Engineer: The target is a Myb-like domain-containing protein from Aphanomyces astaci: MATPTKRRNFTEEEDIMLLQQVTLEMPFQARRGQVMERWAEVASGLNTADEFRRTDIDAKKACNHFILLLDAHRKDNN

The starting binder is an antibody Fv: VH: EVQLVESGGGLVQPGGSLRLSCAASGFTISYIEMHWVRQAPGKGLEWVAGIDTRDDDTYYADSVKGRFTISADTSKNTAYLQMNSLRAEDTAVYYCARDDRNTPPYDFYWGQGTLVTVSS VL: DIQMTQSPSSLSASVGDRVTITCRASQDIDLLLAWYQQKPGKAPKLLISWARILQSGVPSRFSGSGSGTDFTLTISSLQPEDFATYYCQQRFGTTLTFGQGTKVEIK

Backbone model:
Amino acid sequence: MATPTKRRNFTEEEDIMLLQQVTLEMPFQARRGQVMERWAEVASGLNTADEFRRTDIDAKKACNHFILLLDAHRKDNN
Amino acid sequence: EVQLVESGGGLVQPGGSLRLSCAASGFTISYIEMHWVRQAPGKGLEWVAGIDTRDDDTYYADSVKGRFTISADTSKNTAYLQMNSLRAEDTAVYYCARDDRNTPPYDFYWGQGTLVTVSS
Amino acid sequence: DIQMTQSPSSLSASVGDRVTITCRASQDIDLLLAWYQQKPGKAPKLLISWARILQSGVPSRFSGSGSGTDFTLTISSLQPEDFATYYCQQRFGTTLTFGQGTKVEIK
């Protein structure tokens, strides 16, 4: 049985950096068919920031985590 | 209130042409996508065409490329589907839809549809 | 084009049942999937966007899960108003293809 790849949760500071990078790159304004390419730019910006200190973020992880944060926020606001 | 009202459907012979209109109210169609989706009687949904009103970039299903043209007139707040060289298999209810991708979770908001019948 | 295959094509269920509908994409589409409900003679209605985000006004008994190629819509306790046809739609490509639909019928 294969062991899952090691993974850690985003810290509150990493969440803020993700939200800042999303605001900078605006991935939801990408042209049709290029949304995940814009999320790759979000991930690249995070991976090159010294303060972020993670090297395991790609477009999919950045997008997935942002959607998780957005869904949690919507439930709070009802 | 957001509304989309399709019009222009009707009976047409094979090889004929028809232009559908989708009048939007309660929002402007600037800086969004407008789409057409059809549903043949008793069948599932088939996406037909889309337009990004930011730059009028257009996208088509293979089944309609070269025959159908989607357009938008932001001054009239209306999207259009020009259908040429119509075939019996184009018979369907045609829905227009708005897609506001600026903020999740907005995906398609649908009109009520207009019927196109292509028959001899 | 990205093909979307729904399973099952139809099912029969009773009020109160847990219903699970699956959707498989022919390639990885990340989270770019929506679920719609359609009743006869009506336009489709958006239920879930981005595979898991419930639309405002949609009952909490609906939920979505999955990413990549395999996605699931779940109705935790089926209600009379839930008898309808359900469609998934991929939103990854430049074309926005739908699954063939799943008809949920009264048992």

Where do they meet?

Analyst: On a target loop carrying R31 and R32, and on helices presenting M36, K60, I67, L70 and R74. Acidic heavy-chain residues pair with the loop arginines, while the light chain covers much of the helical surface. All structures and outcomes here are computed predictions, not assay results. Antibody residues are marked heavy or light and numbered sequentially along each chain; unmarked residues are the target's.

Engineer: What does heavy R54->T/heavy P104->K/light T94->E do?

Analyst: It is predicted to bind worse. In the parent, heavy R54 hydrogen-bonds to the Q29 backbone, heavy P104 rests against F28 and L70, and light T94 meets R32. The variant has no reliable pose to explain the decline.

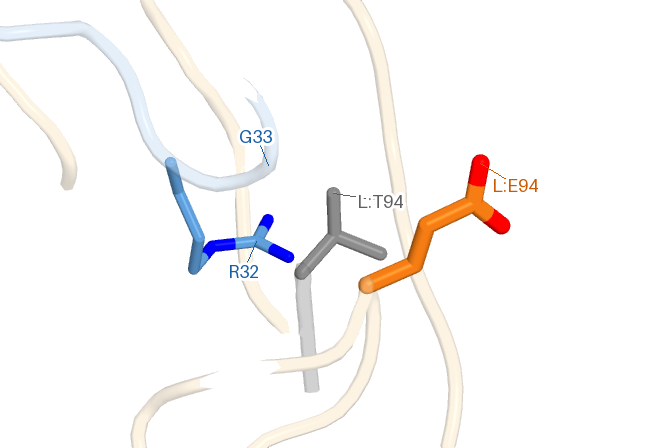
Light T94->E beside R32 and G33, with the old side chain gray, the new one orange and target residues blue. Only one of the repeated predictions is pictured each time, with dashes for its possible hydrogen bonds; a bond that most other predictions lack is treated as absent in the text.

Engineer: And light L54->K/light G93->L?

Analyst: Predicted affinity is far lower. The parent's light L54 backbone bonds to R74, and light G93 grazes R32 and G33. Lysine might repel R74 or leucine crowd the loop, but the new placement is uncertain.

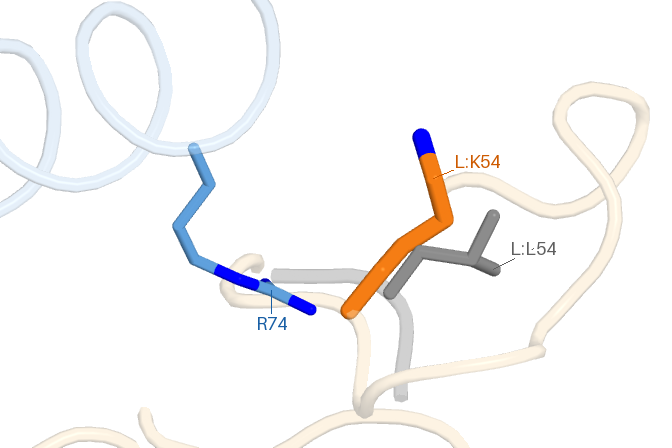
Light L54->K beside R74.

Engineer: What about heavy D57->E/heavy Y106->F?

Analyst: It outperforms in silico and becomes the parent. Heavy E57 keeps the R31 salt bridge with a longer side chain. Heavy F106 lies against F28, whereas the tyrosine had no lasting contact. Shedding the hydroxyl may suit that nonpolar patch, though either substitution could be responsible.

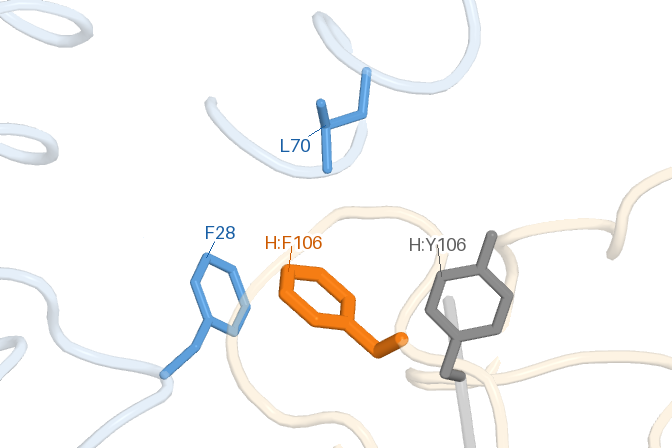
Heavy Y106->F with F28 and L70.

Engineer: How does heavy E33->W/light G93->Q fare?

Analyst: It is predicted to bind far worse. Tryptophan cannot replace the salt bridge from heavy E33 to R32, and glutamine adds bulk where light G93 skims the loop. Both are plausible causes, but no dependable structure emerges.

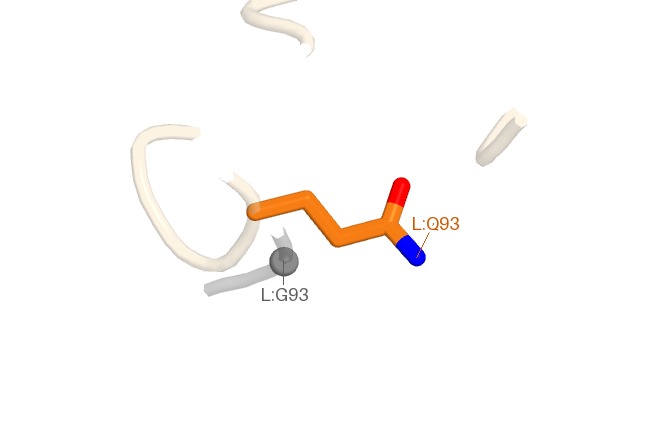
Light G93->Q, with no target residue close enough to draw.

Engineer: And light L31->I/light R91->E?

Analyst: The predicted effect is negative. Light position 31 shifts from N64 to C63 and I67. Light E91 keeps its backbone bond to R32 and removes a positive charge near it, which looks helpful. However, heavy P104 loses L70 and light W50 loses V35 and C63, perhaps outweighing gains elsewhere.

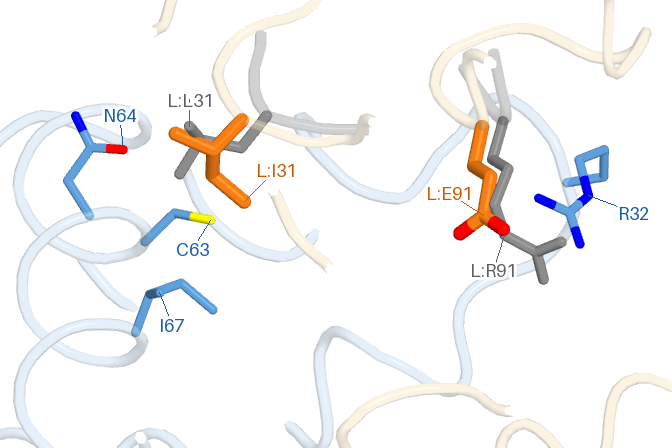
Light L31->I/light R91->E with R32, C63, N64 and I67.

Engineer: What comes of heavy P105->Y/light L54->G?

Analyst: Predicted affinity is higher, and both substitutions carry forward. Heavy P105 had no stable contact, but the tyrosine lies along L70 and R74 and hydrogen-bonds to H73. Light position 54 trades packing against R74 for a backbone bond. The added helix coverage plausibly helps, although its share is not isolated.

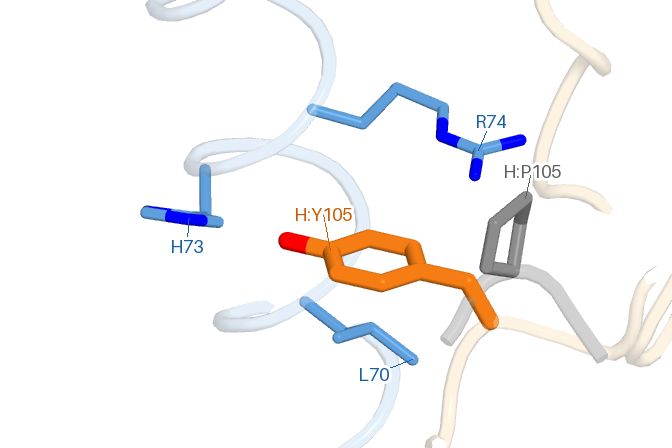
Heavy P105->Y with L70, H73 and R74.

Engineer: Does light D30->N/light F92->L change anything?

Analyst: Predicted affinity is about the same, so the parent stays. Light N30 keeps M36 but gives up the K60 salt bridge, and light L92 only brushes M36, where phenylalanine packed. Neither lost contact appears essential.

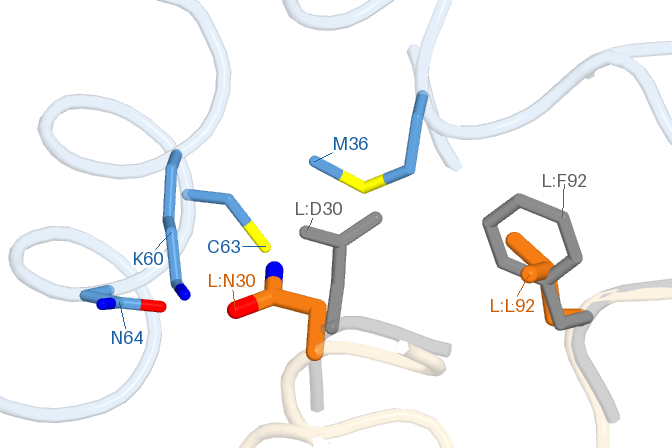
Light D30->N/light F92->L with M36, K60, C63 and N64.

Engineer: What about heavy Y105->E/light I53->M?

Analyst: This variant underperforms in silico. Heavy E105 gains a salt bridge to R74 but loses the H73 hydrogen bond, while light M53 keeps isoleucine's partners, I67, L70 and D71. Side-chain shape may matter more here than an added charge pair.

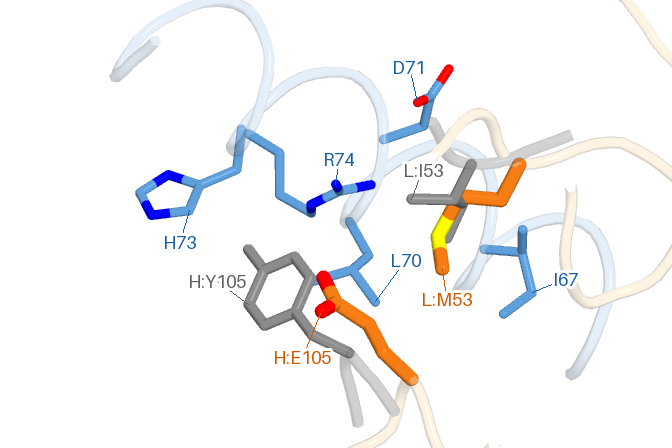
Heavy Y105->E/light I53->M with I67, L70, D71, H73 and R74.

Engineer: And heavy E33->S/light L31->I/light I53->L?

Analyst: It is predicted to bind worse. Heavy S33 scarcely reaches R32, losing the salt bridge. Light I31 adds C63, and light L53 exchanges I67 for R74. The missing acid is a reasonable suspect, but not the only one.

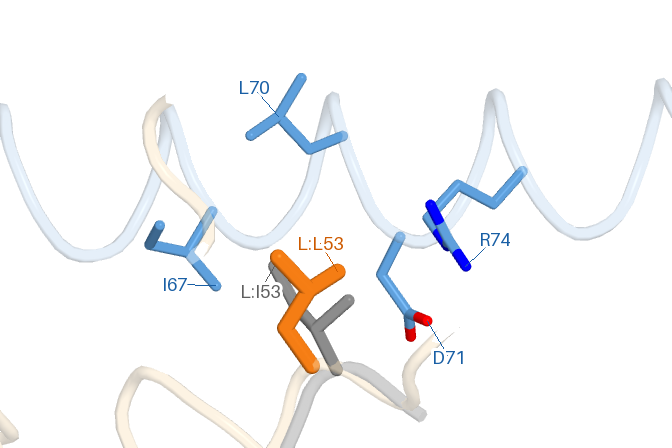
Light I53->L with I67, L70, D71 and R74.

Engineer: How about light L32->I/light I53->K?

Analyst: The predicted effect is strongly negative. Light I32 still covers V35 and M36. Light K53 keeps L70 but loses I67 and D71, and brings a positive charge near R74. Poorer packing combined with repulsion probably contributes.

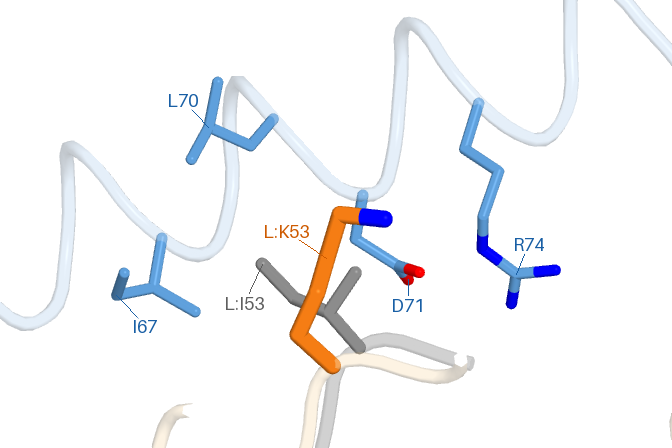
Light I53->K with I67, L70, D71 and R74.

Engineer: What does heavy T103->M/light D30->Y/light R52->N give?

Analyst: Lower predicted affinity. Heavy position 103 remains at the fringe of F28. Light Y30 lies against M36 and K60 without aspartate's salt bridge, and light N52 largely loses I67, perhaps because it lacks arginine's long nonpolar stem.

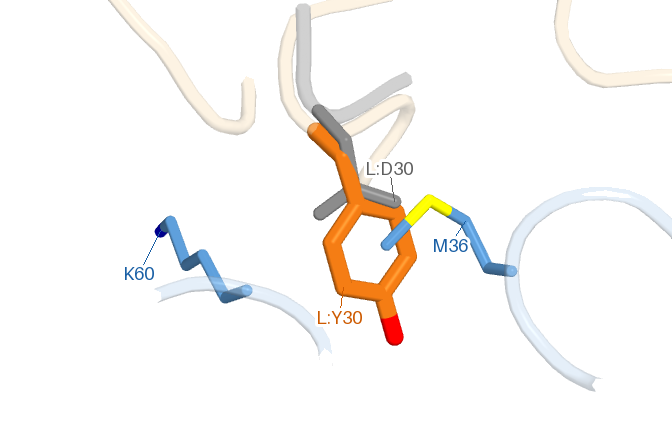
Light D30->Y with M36 and K60.

Engineer: And light D30->N/light G93->S?

Analyst: The predicted effect is neutral, and the parent is retained. Light N30 touches M36 and K60 without the salt bridge, while light S93, like glycine, only skims R32 and G33. The charge at light position 30 again seems dispensable.

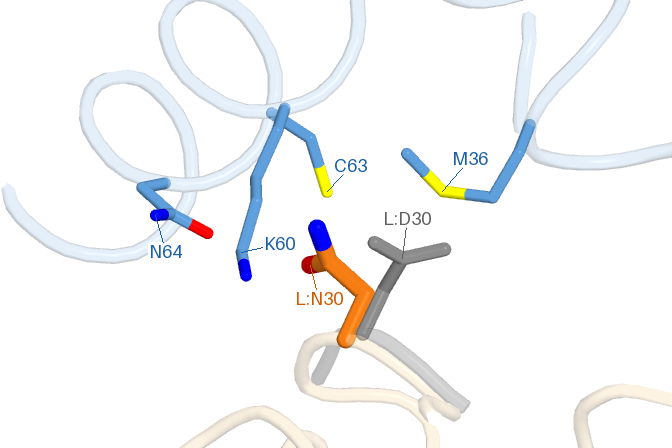
Light D30->N with M36, K60, C63 and N64.

Engineer: What happens with heavy E33->D/heavy Y105->D/light G54->L?

Analyst: It underperforms in silico. Heavy D33 still pairs with R32. Heavy D105 pairs with R74 but gives up tyrosine's packing and H73 bond, and light L54 loses the backbone bond to R74. This again suggests that an acid replaces the ring poorly.

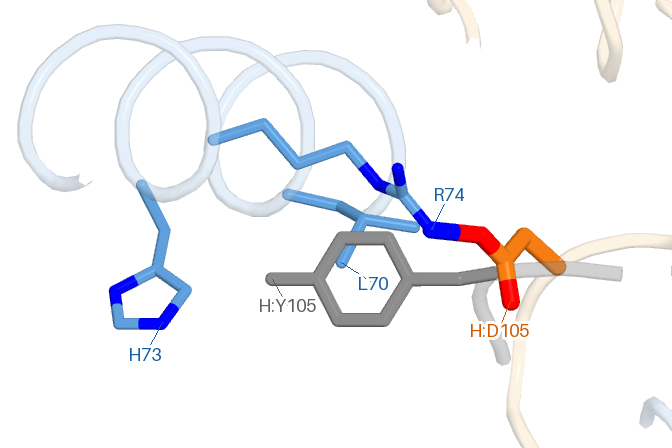
Heavy Y105->D with L70, H73 and R74.

Engineer: And light D30->P/light L31->S?

Analyst: Predicted affinity is lower. Light P30 keeps M36 but loses K60. Light S31 hydrogen-bonds to N64, where leucine lay across N64 and I67, and neighbouring light L32 loses M36. Reduced nonpolar coverage may be the cost.

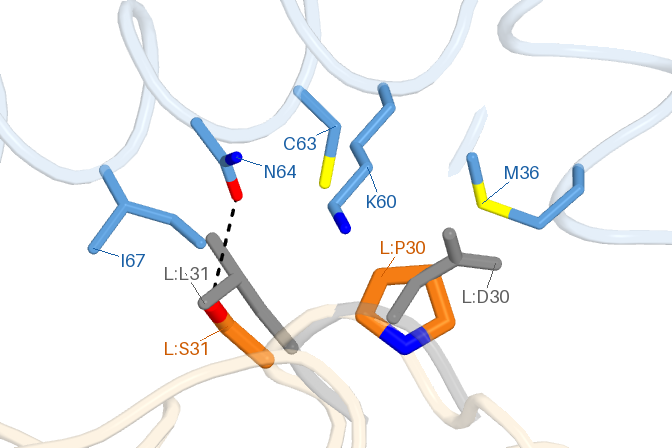
Light D30->P/light L31->S with M36, K60, C63, N64 and I67.

Engineer: How does light D30->Y/light I53->D compare?

Analyst: It is predicted to bind worse. Light Y30 again forfeits the K60 salt bridge. Light D53 pairs with R74, but sits near the like-charged D71 and loses isoleucine's packing. With D71 and R74 both close, either charge probably meets some repulsion here.

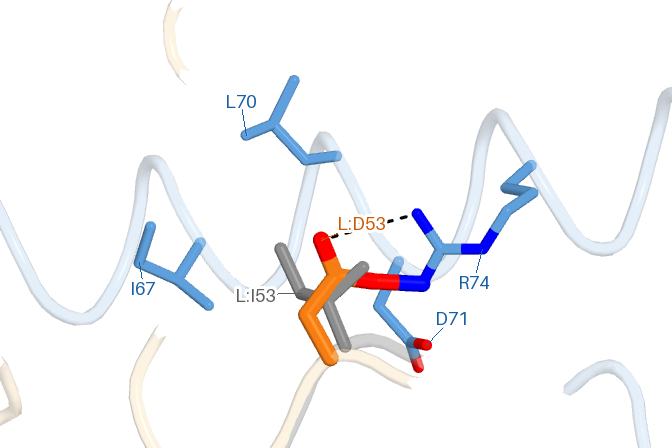
Light I53->D with I67, L70, D71 and R74.

Engineer: What about heavy D52->N/heavy D99->E/light D30->N?

Analyst: This variant is predicted to bind better and becomes the parent. Heavy N52 drops a salt bridge to R31, light N30 drops its contact with K60, and heavy E99 keeps the pairing with R32. Elsewhere, heavy E57 gains packing against R31 and heavy F106 against F28, while heavy R54 and light R91 no longer sit close to the loop arginines. Those adjustments may help, but the substituted residues' own contacts do not explain the gain.

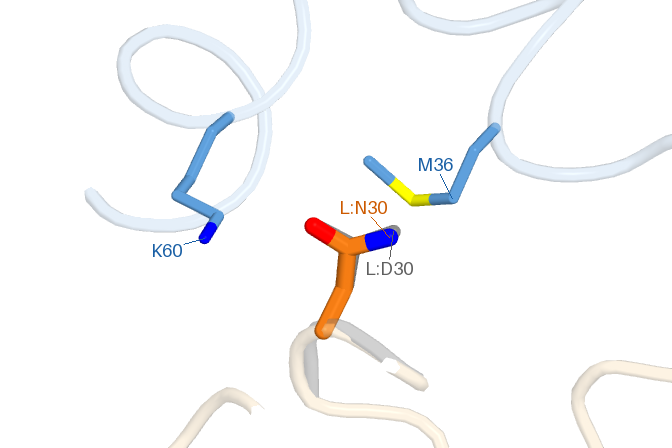
Light D30->N with M36 and K60.

Engineer: And heavy R101->L/light F92->L?

Analyst: The predicted effect is negative. Heavy L101 keeps its backbone bond to Q29 but loses arginine's hydrogen bonds to the F28 and A30 backbones. Light L92 loosens its contact with M36. That substitution appeared in a neutral variant earlier, so suspicion falls on losing the arginine.

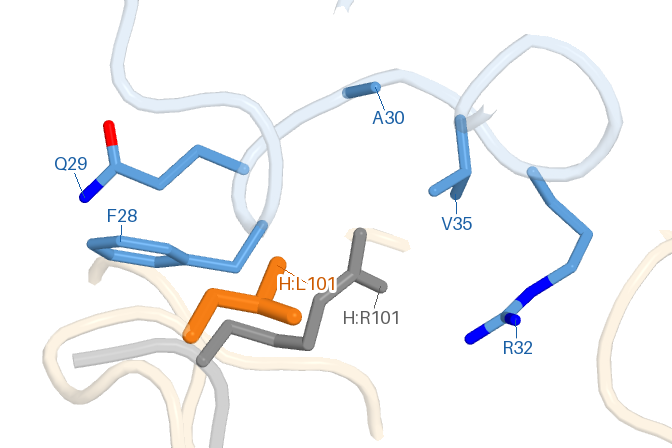
Heavy R101->L with F28, Q29, A30, R32 and V35.

Engineer: What of heavy R101->L/light L31->N?

Analyst: It underperforms in silico. The same bonds to F28 and A30 disappear, and light N31 swaps leucine's packing for a hydrogen bond to N64. Heavy R101 seems useful despite its closeness to the positive R32, though neither variant isolates it.

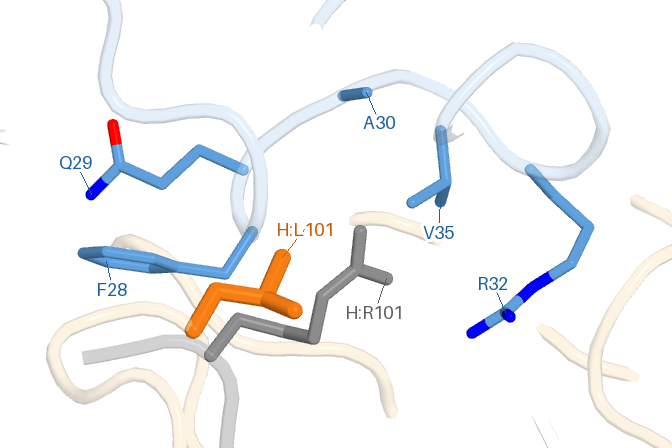
Heavy R101->L among F28, Q29, A30, R32 and V35.

Engineer: Which design is best overall?

Analyst: The one carrying heavy D52->N/heavy D57->E/heavy D99->E/heavy P105->Y/heavy Y106->F/light D30->N/light L54->G. It is predicted to bind far better than the start, with moderate confidence in the modelled interface.

Its sequence is: VH: EVQLVESGGGLVQPGGSLRLSCAASGFTISYIEMHWVRQAPGKGLEWVAGINTRDDETYYADSVKGRFTISADTSKNTAYLQMNSLRAEDTAVYYCAREDRNTPYFDFYWGQGTLVTVSS VL: DIQMTQSPSSLSASVGDRVTITCRASQDINLLLAWYQQKPGKAPKLLISWARIGQSGVPSRFSGSGSGTDFTLTISSLQPEDFATYYCQQRFGTTLTFGQGTKVEIK

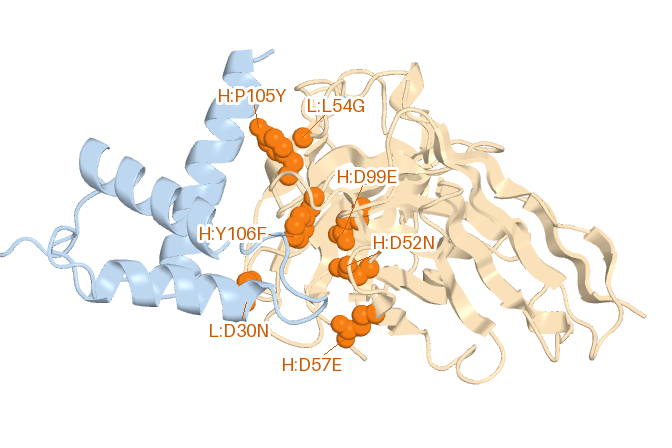
The whole final complex, with the target pale blue, the binder pale orange and side chains that differ from the start as orange spheres.

Engineer: So what does this target want from a binder?

Analyst: The predictions favor acids around the loop arginines: heavy E33 and heavy E99 for R32, heavy D55 and heavy E57 for R31. They also favor a hydrogen-bond donor, heavy R101, for that loop's backbone.

Elsewhere they favor aromatic and nonpolar coverage: heavy Y105 on L70 and R74, heavy F106 on F28, and light L31 and light I53 around I67. Light position 30 needs no charge and accepts asparagine.

Because substitutions come in groups, individual preferences remain inferences. Still, the predictions argue against removing the acid at heavy 33, putting leucine at heavy 101, replacing the ring at heavy 105 with an acid, making light 31 small and polar, or placing either charge at light 53.